Nanobody mutations against the thioesterase PaaD

The target was the phenylacetic acid degradation protein PaaD, a thioesterase from Desulfurella.

Target sequence: MNVVEFLKENDQVSKWLNIDVVEAKEGYVCTQMTVRKGMLNAAGVCHGGVIFSLSDYTFAIASNIYGNVALAISANINFANAAKEGDVLIAKAKELNRTRKLGIYVITVERESDNKLIAVFNGEVFIKSESILKR

Starting nanobody (numbered sequentially along the chain): QLQLVESGGGLVQAGGSLRLSCTASGFTIPNGWFRQGPGKEREFVASIGRYSGKPYYADSVKGRFTISRDNAKNTLYLQMNSLKSEDTAVYYCAARDPYASFGDGEYPYWGKGTRVTVSS

Here is the predicted structure of the unmutated complex.
Amino acid sequence: MNVVEFLKENDQVSKWLNIDVVEAKEGYVCTQMTVRKGMLNAAGVCHGGVIFSLSDYTFAIASNIYGNVALAISANINFANAAKEGDVLIAKAKELNRTRKLGIYVITVERESDNKLIAVFNGEVFIKSESILKR
Amino acid sequence: QLQLVESGGGLVQAGGSLRLSCTASGFTIPNGWFRQGPGKEREFVASIGRYSGKPYYADSVKGRFTISRDNAKNTLYLQMNSLKSEDTAVYYCAARDPYASFGDGEYPYWGKGTRVTVSS
Repeated sequence: MNVVEFLKENDQVSKWLNIDVVEAKEGYVCTQMTVRKGMLNAAGVCHGGVIFSLSDYTFAIASNIYGNVALAISANINFANAAKEGDVLIAKAKELNRTRKLGIYVITVERESDNKLIAVFNGEVFIKSESILKR
Repeated sequence: QLQLVESGGGLVQAGGSLRLSCTASGFTIPNGWFRQGPGKEREFVASIGRYSGKPYYADSVKGRFTISRDNAKNTLYLQMNSLKSEDTAVYYCAARDPYASFGDGEYPYWGKGTRVTVSS
């Protein structure tokens, strides 16, 4: 079992949201999710917390794919445009920098139908010597 | 280097059909069709979700046009049925860079276009 398979099987939030991993490799991760009625806020658009959760899962894969435990120490999201029920959201992580102790990532979320930017997520991890697959 | 080559354009009578093809050389598969009619701005016609495979259509072509792709051949298709004179345009295929982190949200790669003329 590799790290990506481990995260897919054990991350309960991603299962609840039905987030699919489209591609995952060192330095690049792509996920997708369809906005469902249960994800809408009071204004009838996709909840910002759901978009954050999509971004955070994509970030977790990207930062942990190397095998060491990588713990989020900073995360920020900016919402550019609303997403509606039925929209397919594509989240892409890019590794901006990785040292022995620190990793810096940007996740962009776009709507598949028109490529409109939905959100930008920035995250930083602390990298531990401990293996994520230790058990 | 990505190159996109359209084919299948031509002259057709109103009510007729044409099938456009777009073959890519490179790592990415084209996923969008656009057109530019005489004296008009380029407009969206159809796209297929790179990851989901879900088709998307402009309202003006829904029910008449069908987009599809063959990943093994690196080819995007547009089946155009029940053609109208208003469909007369140069048709362009386009591709996104799947690895761009900060995109402009646009299609950076375009073919040269193939002309479709619908006569009444």

All structures were modeled, so every effect on binding is a prediction rather than a measurement.

Trial 1, G103M, left predicted affinity about unchanged. Neither glycine nor methionine at this position in the binder's CDR3 loop kept a lasting contact with the target. The starting design remained the incumbent.

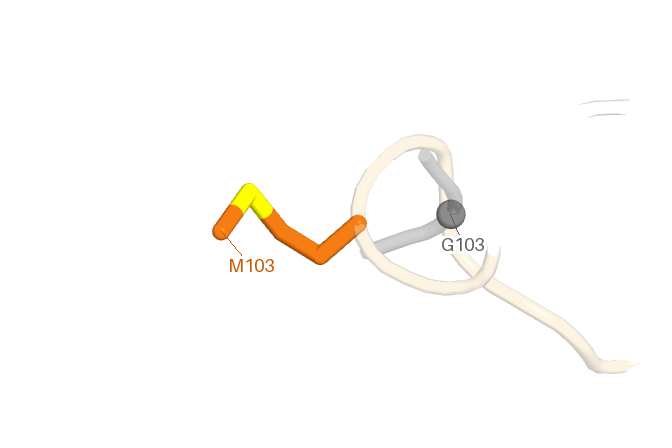
G103M, with no target residue near enough to draw; close-ups show old side chains in gray, new ones in orange and target residues in blue. In every panel, a dashed line is a polar contact in that particular model; the text counts only contacts that most of the models share.

Trial 2, R50L+D104T, came out ahead in the prediction and became the incumbent. Leu50 in CDR2 only grazed target Glu112, as arginine had, while Thr104 brushed target Asn115 where aspartate had made no stable contact. Binder Arg96 also ceased to sit near the like charge of target Lys92. Reduced repulsion may have helped, but the mutations' effects could not be separated here.

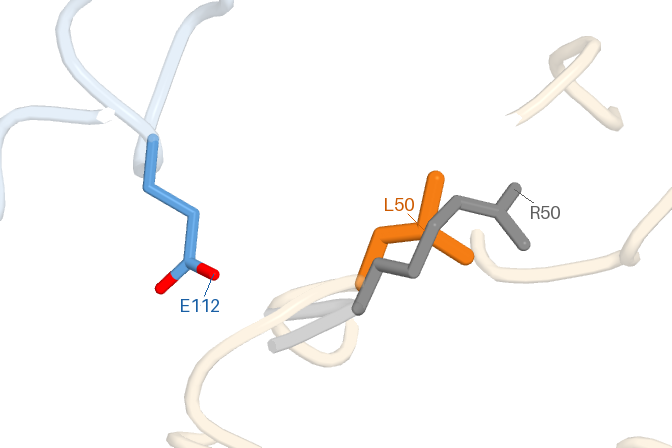
R50L beside target Glu112.

Trial 3, R96H+G105Y, was computed to be unfavorable and was dropped. Arg96 in CDR3 had formed a salt bridge with target Glu110 and a hydrogen bond with target Asn115, whereas the shorter, mostly neutral histidine hardly reached Asn115. Binder Tyr105 lay against target Asn115, Lys116 and Leu117 but gave up glycine's backbone hydrogen bond with Asn115. The added packing apparently did not repay the lost polar contacts.

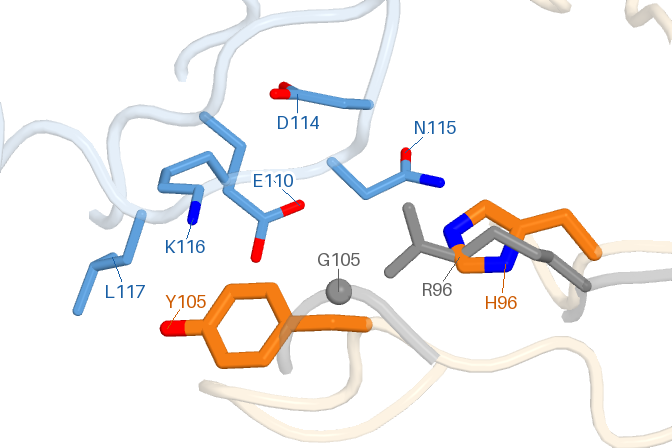
R96H+G105Y with target Glu110, Asp114, Asn115, Lys116 and Leu117.

Trial 4, S101D+G103V, came out about level in the prediction, so the incumbent stayed. Binder Asp101 traded a backbone hydrogen bond with target Thr108 for a salt bridge with target Lys94. Binder Val103 rested against target Glu110 and Asn115 but lost glycine's backbone bond to Glu110, and binder Arg96 again approached target Lys92. Gains and losses may have canceled.

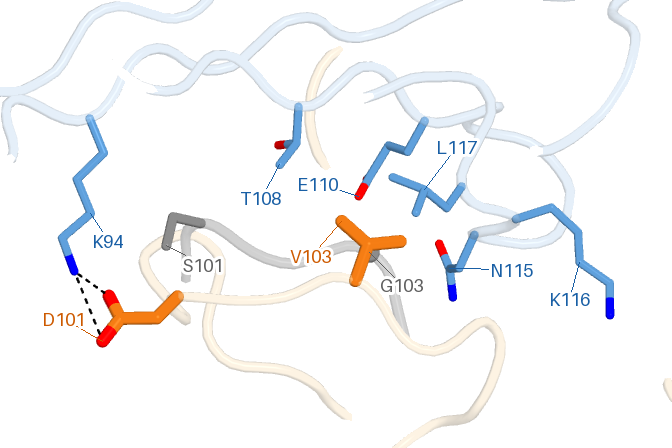
S101D+G103V with target Lys94, Thr108, Glu110 and Asn115.

Trial 5, T28I+Y51S, was expected to enhance affinity, and both mutations were carried forward. Position 28 in CDR1 made no lasting contact before or after. Tyr51 in CDR2 had lain across target Cys30, Ile90 and Lys92, hydrogen bonding to the lysine. The smaller serine instead met target Val22 and kept the backbone bond to target Glu112. Binder Ser52 gained a backbone bond to target Gln32, and binder Ser101 now bonded to target Thr108 through its side chain, although binder Pro98 lost its bond to target Tyr28. Removing the ring may have let the loops settle better on the target's strands, but neither mutation was tested alone.

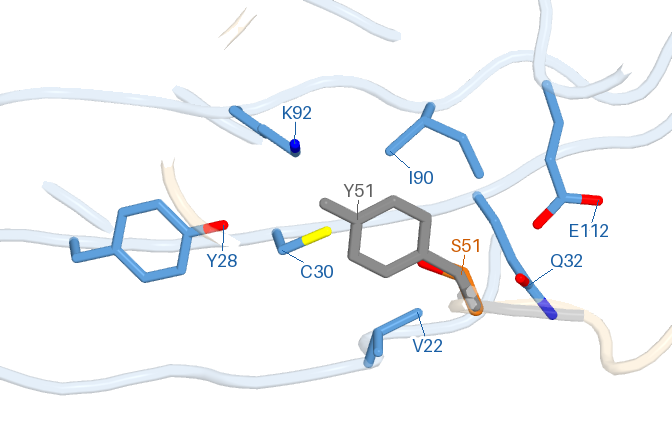
Y51S with target Val22, Cys30, Gln32, Ile90, Lys92 and Glu112.

Trial 6, S51N+Y99G, came out far behind in the prediction and was discarded. In the incumbent, Ser51 had contacted target Val22 and Glu112, while Tyr99 in CDR3 hydrogen bonded to target Glu23 and leaned on target Tyr28. The variant could not be placed reliably, so its contacts were unknown. Loss of the aromatic side chain was one plausible cause.

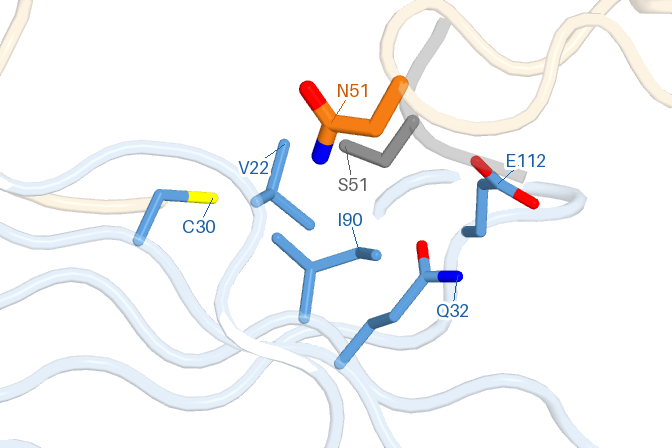
S51N with target Val22, Cys30, Gln32, Ile90 and Glu112.

Trial 7, Y56K, was expected to reduce affinity greatly and was not kept. Tyr56, at the end of CDR2, had hydrogen bonded to target Glu112 and rested against both it and Ser113. With lysine, no trustworthy binding arrangement emerged. A positive charge might seem a natural partner for glutamate, but this target loop apparently needed the tyrosine's ring, its hydroxyl or both.

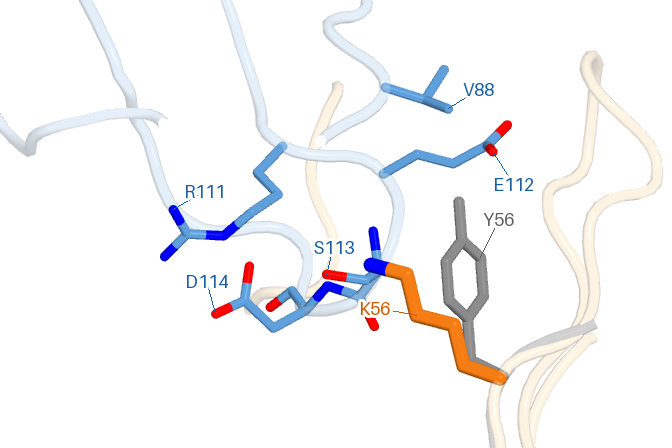
Y56K, overlaid on the earlier design's pose, with target Val88, Arg111, Glu112, Ser113 and Asp114.

Trial 8, S51G+Y56F, was computed to be strongly unfavorable, leaving the incumbent in place. The variant's position on the target was uncertain. Phenylalanine lacks the hydroxyl through which binder Tyr56 had bonded to target Glu112, and glycine removed the binder side chain beside target Val22 while allowing more backbone freedom. Either change could have unsettled CDR2.

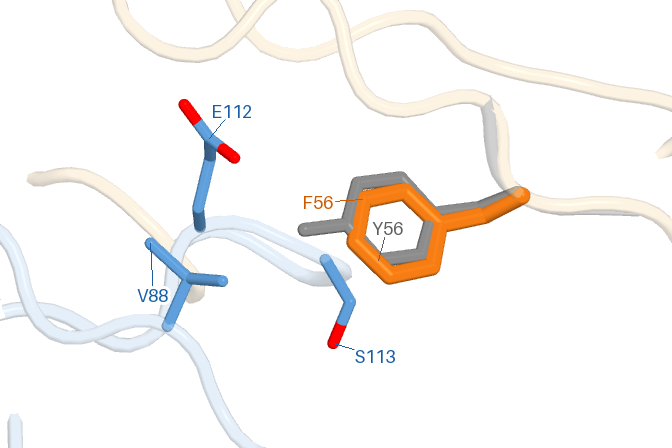
Y56F, overlaid on the earlier design's pose, with target Val88, Glu112 and Ser113.

In trial 9, Y99F+F102L came out far behind in the prediction and was set aside. Binder Phe99 still lay against target Tyr28 but could not make tyrosine's hydrogen bond to target Glu23. Binder Leu102 only skimmed target Glu110, where phenylalanine had made a backbone hydrogen bond. Both CDR3 positions lost polar contacts, so this trial alone could not assign the cost.

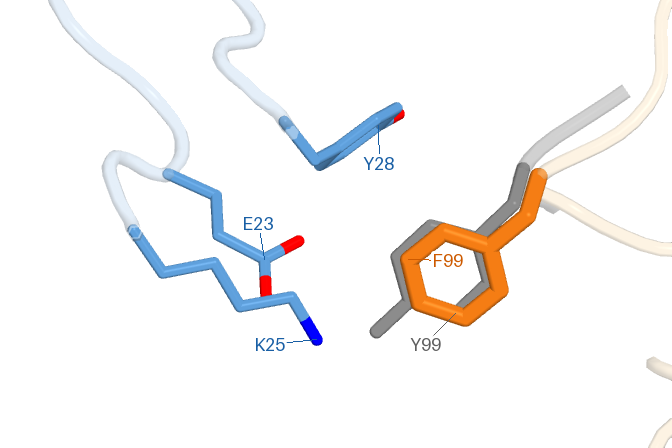
Y99F with target Glu23, Lys25 and Tyr28.

Trial 10, Y99G+G105P, was expected to reduce affinity sharply and was dropped. Binder Gly99 lost the tyrosine's hold on target Glu23 and Tyr28, and binder Pro105 lost glycine's faint contact with the target loop from Asp114 to Lys116. Between them, binder Pro98 and Ala100 lost backbone bonds to target Lys92, and binder Ser101 its bond to target Thr108. Adding flexibility at one position and rigidity at another may have reshaped CDR3.

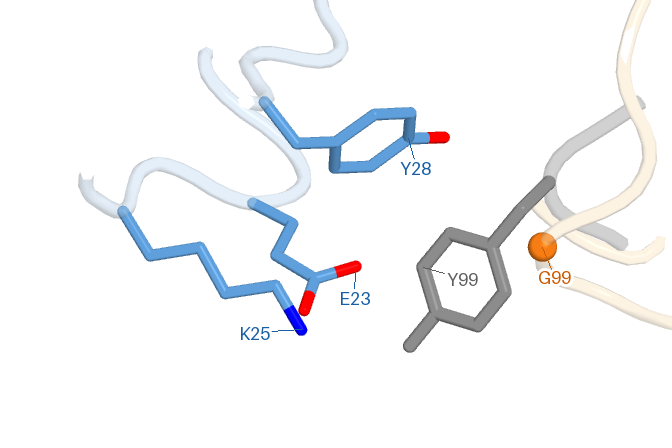
Y99G with target Glu23, Lys25 and Tyr28.

Trial 11 applied G103M to the current incumbent, where it was computed to be unfavorable and was not kept. Unlike in trial 1, binder Gly103 now shared a main-chain hydrogen bond with target Leu117. Methionine lost it and only brushed target Glu110, while the bonds from binder Ala100 and Ser101 to target Lys92 and Thr108 also disappeared. A once-neutral mutation had probably become costly because the loop now sat differently.

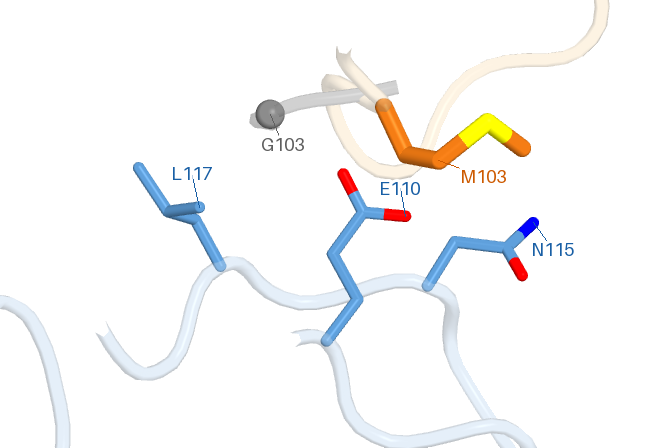
G103M with target Glu110, Asn115 and Leu117.

Trial 12, F102V, was computed to be roughly neutral, and the incumbent stood. Binder Val102 retained the backbone hydrogen bond to target Glu110 and added contact with target Asn115. The aromatic ring therefore seemed dispensable at this CDR3 position.

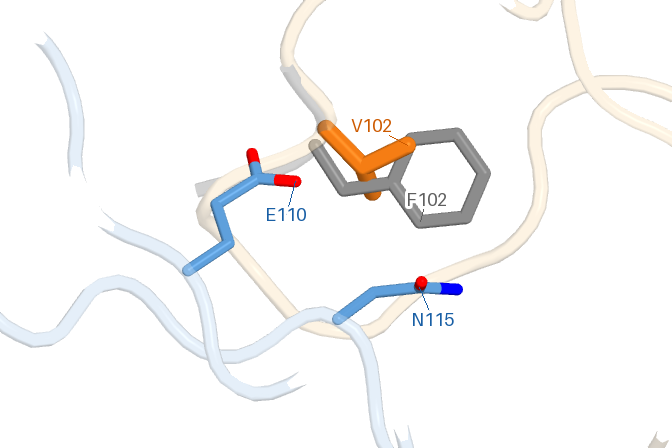
F102V with target Glu110 and Asn115.

Trial 13, S51R+R96V, came out far behind in the prediction and was rejected. Binder Arg51 still met target Val22 but lost the backbone bond to target Glu112. Binder Val96 could supply neither the salt bridge to target Glu110 nor the hydrogen bond to target Asn115. The nanobody shifted, also losing bonds to target Glu23, Gln32 and Lys92. Added bulk in CDR2 and the missing charge in CDR3 may both have contributed.

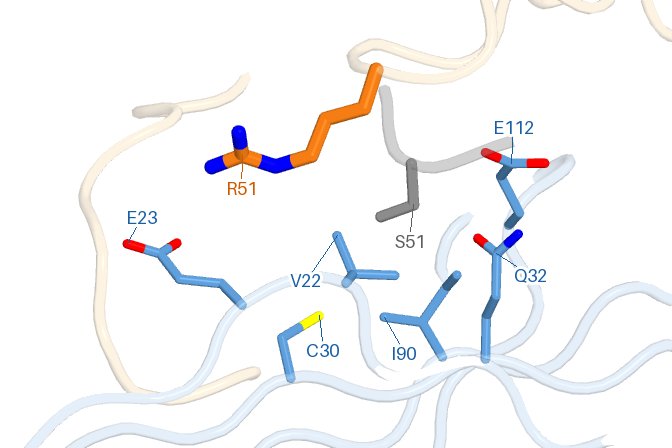
S51R with target Val22, Glu23, Cys30, Gln32, Ile90 and Glu112.

Trial 14, G49D+S51I, was computed to be highly unfavorable and was discarded. Binder Gly49 had lain just within reach of target Glu112, to which the backbone of binder Ser51 bonded. No dependable model of the new complex emerged. Aspartate might have repelled the glutamate, or the branched isoleucine might have fitted poorly beside target Val22.

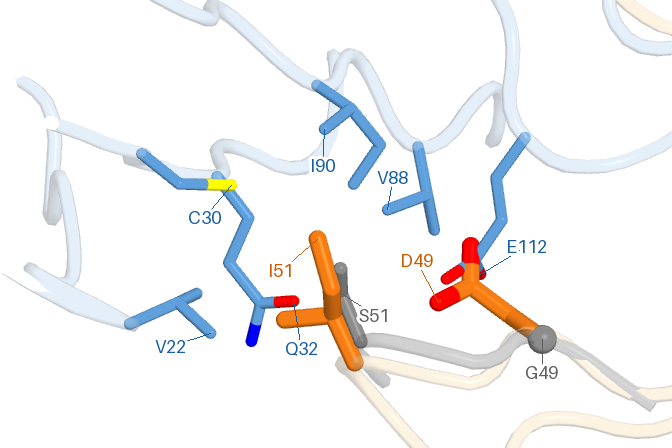
G49D+S51I, overlaid on the earlier design's pose, with target Val22, Gln32, Ile90 and Glu112.

Trial 15, G103K, was expected to reduce affinity, so glycine stayed. Binder Lys103 found no lasting partner and lost the main-chain bond to target Leu117. The neighboring bonds to target Lys92 and Thr108 vanished as in trial 11, suggesting that this CDR3 conformation had little tolerance for a long side chain here, charged or not.

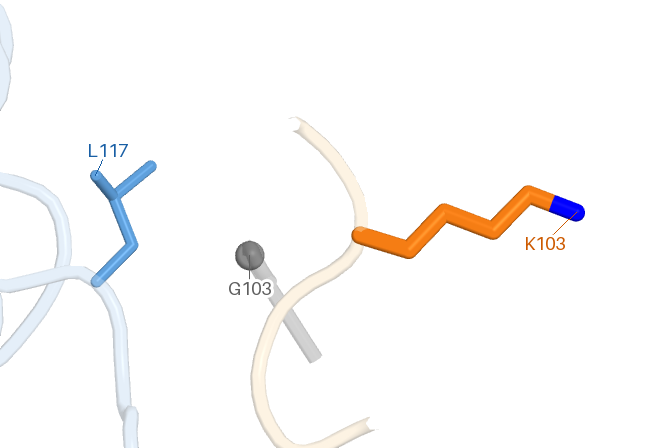
G103K beside target Leu117.

Trial 16, T104D, came out behind in the prediction and was dropped. Binder Thr104 had only grazed target Lys116, and the restored aspartate made no stable contact. Nearby, binder Ala100, Ser101 and Phe102 lost their hydrogen bonds to target Lys92, Thr108 and Glu110, though new bonds formed to target Ser113 and Asn115. Threonine probably helped indirectly, by supporting the shape of CDR3.

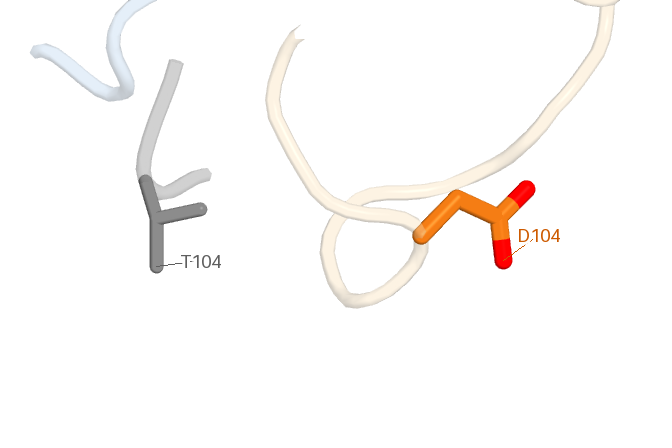
T104D, with the old binder overlaid on the new pose and no target residue near enough to draw.

Trial 17, F102L, was computed to be favorable and gave the new incumbent. Binder Leu102 kept the backbone bond to target Glu110 and settled against target Asn115. Valine had done the same without benefit, so the contacts did not explain leucine's advantage. The result also suggested that the loss in trial 9 came from Y99F or from the combination.

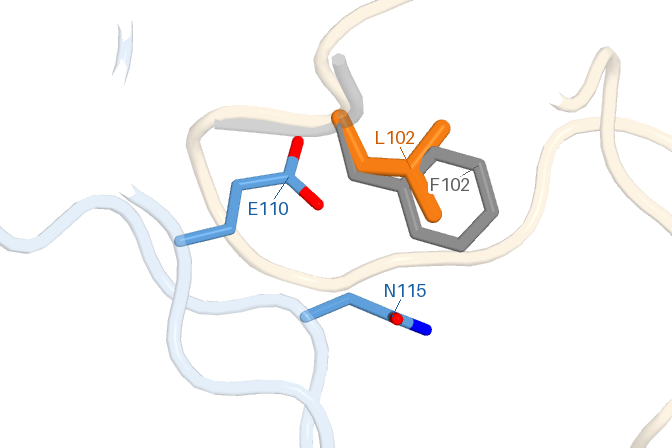
F102L with target Glu110 and Asn115.

The best design overall carried T28I+R50L+Y51S+F102L+D104T. It came out far ahead of the start in the prediction, with a confidently modeled interface.

Final sequence: QLQLVESGGGLVQAGGSLRLSCTASGFIIPNGWFRQGPGKEREFVASIGLSSGKPYYADSVKGRFTISRDNAKNTLYLQMNSLKSEDTAVYYCAARDPYASLGTGEYPYWGKGTRVTVSS

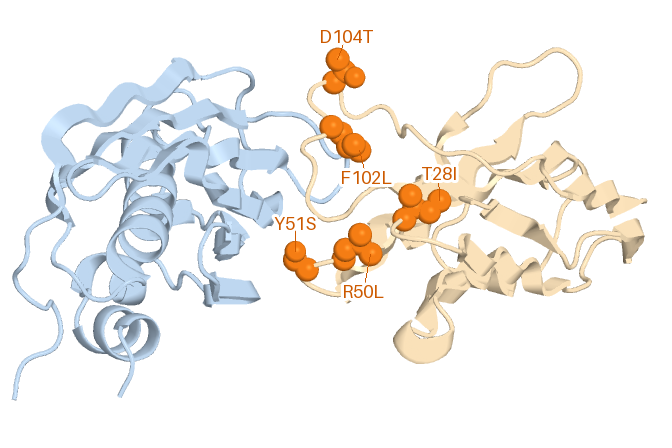
The final complex, with the target in pale blue, the binder in pale orange and side chains that differ from the start as orange spheres.

Against this target, the predictions favored a binder held by hydrogen bonds, many from its backbone. In CDR2, Ser51, Ser52 and Tyr56 converged on target Glu112. Tyrosine was preferred at position 56 and a small serine at 51, although position 51 was never changed alone. In CDR3, the long, positive Arg96 reached target Glu110 and Asn115, the Pro98 backbone held target Lys92, and Tyr107 bonded to target Asn115. Binder Tyr99 lay against target Glu23 and Tyr28. Every paired mutation that replaced it fared far worse, though its hydrogen bond to Glu23 was absent from the final model.

The predictions also favored leucine at binder position 102, glycine at 103 for backbone pairing with target Leu117, and threonine over aspartate at 104. They argued against replacing binder Tyr56, Arg96 or Tyr99, placing long side chains at 103, or giving up established polar contacts for extra packing.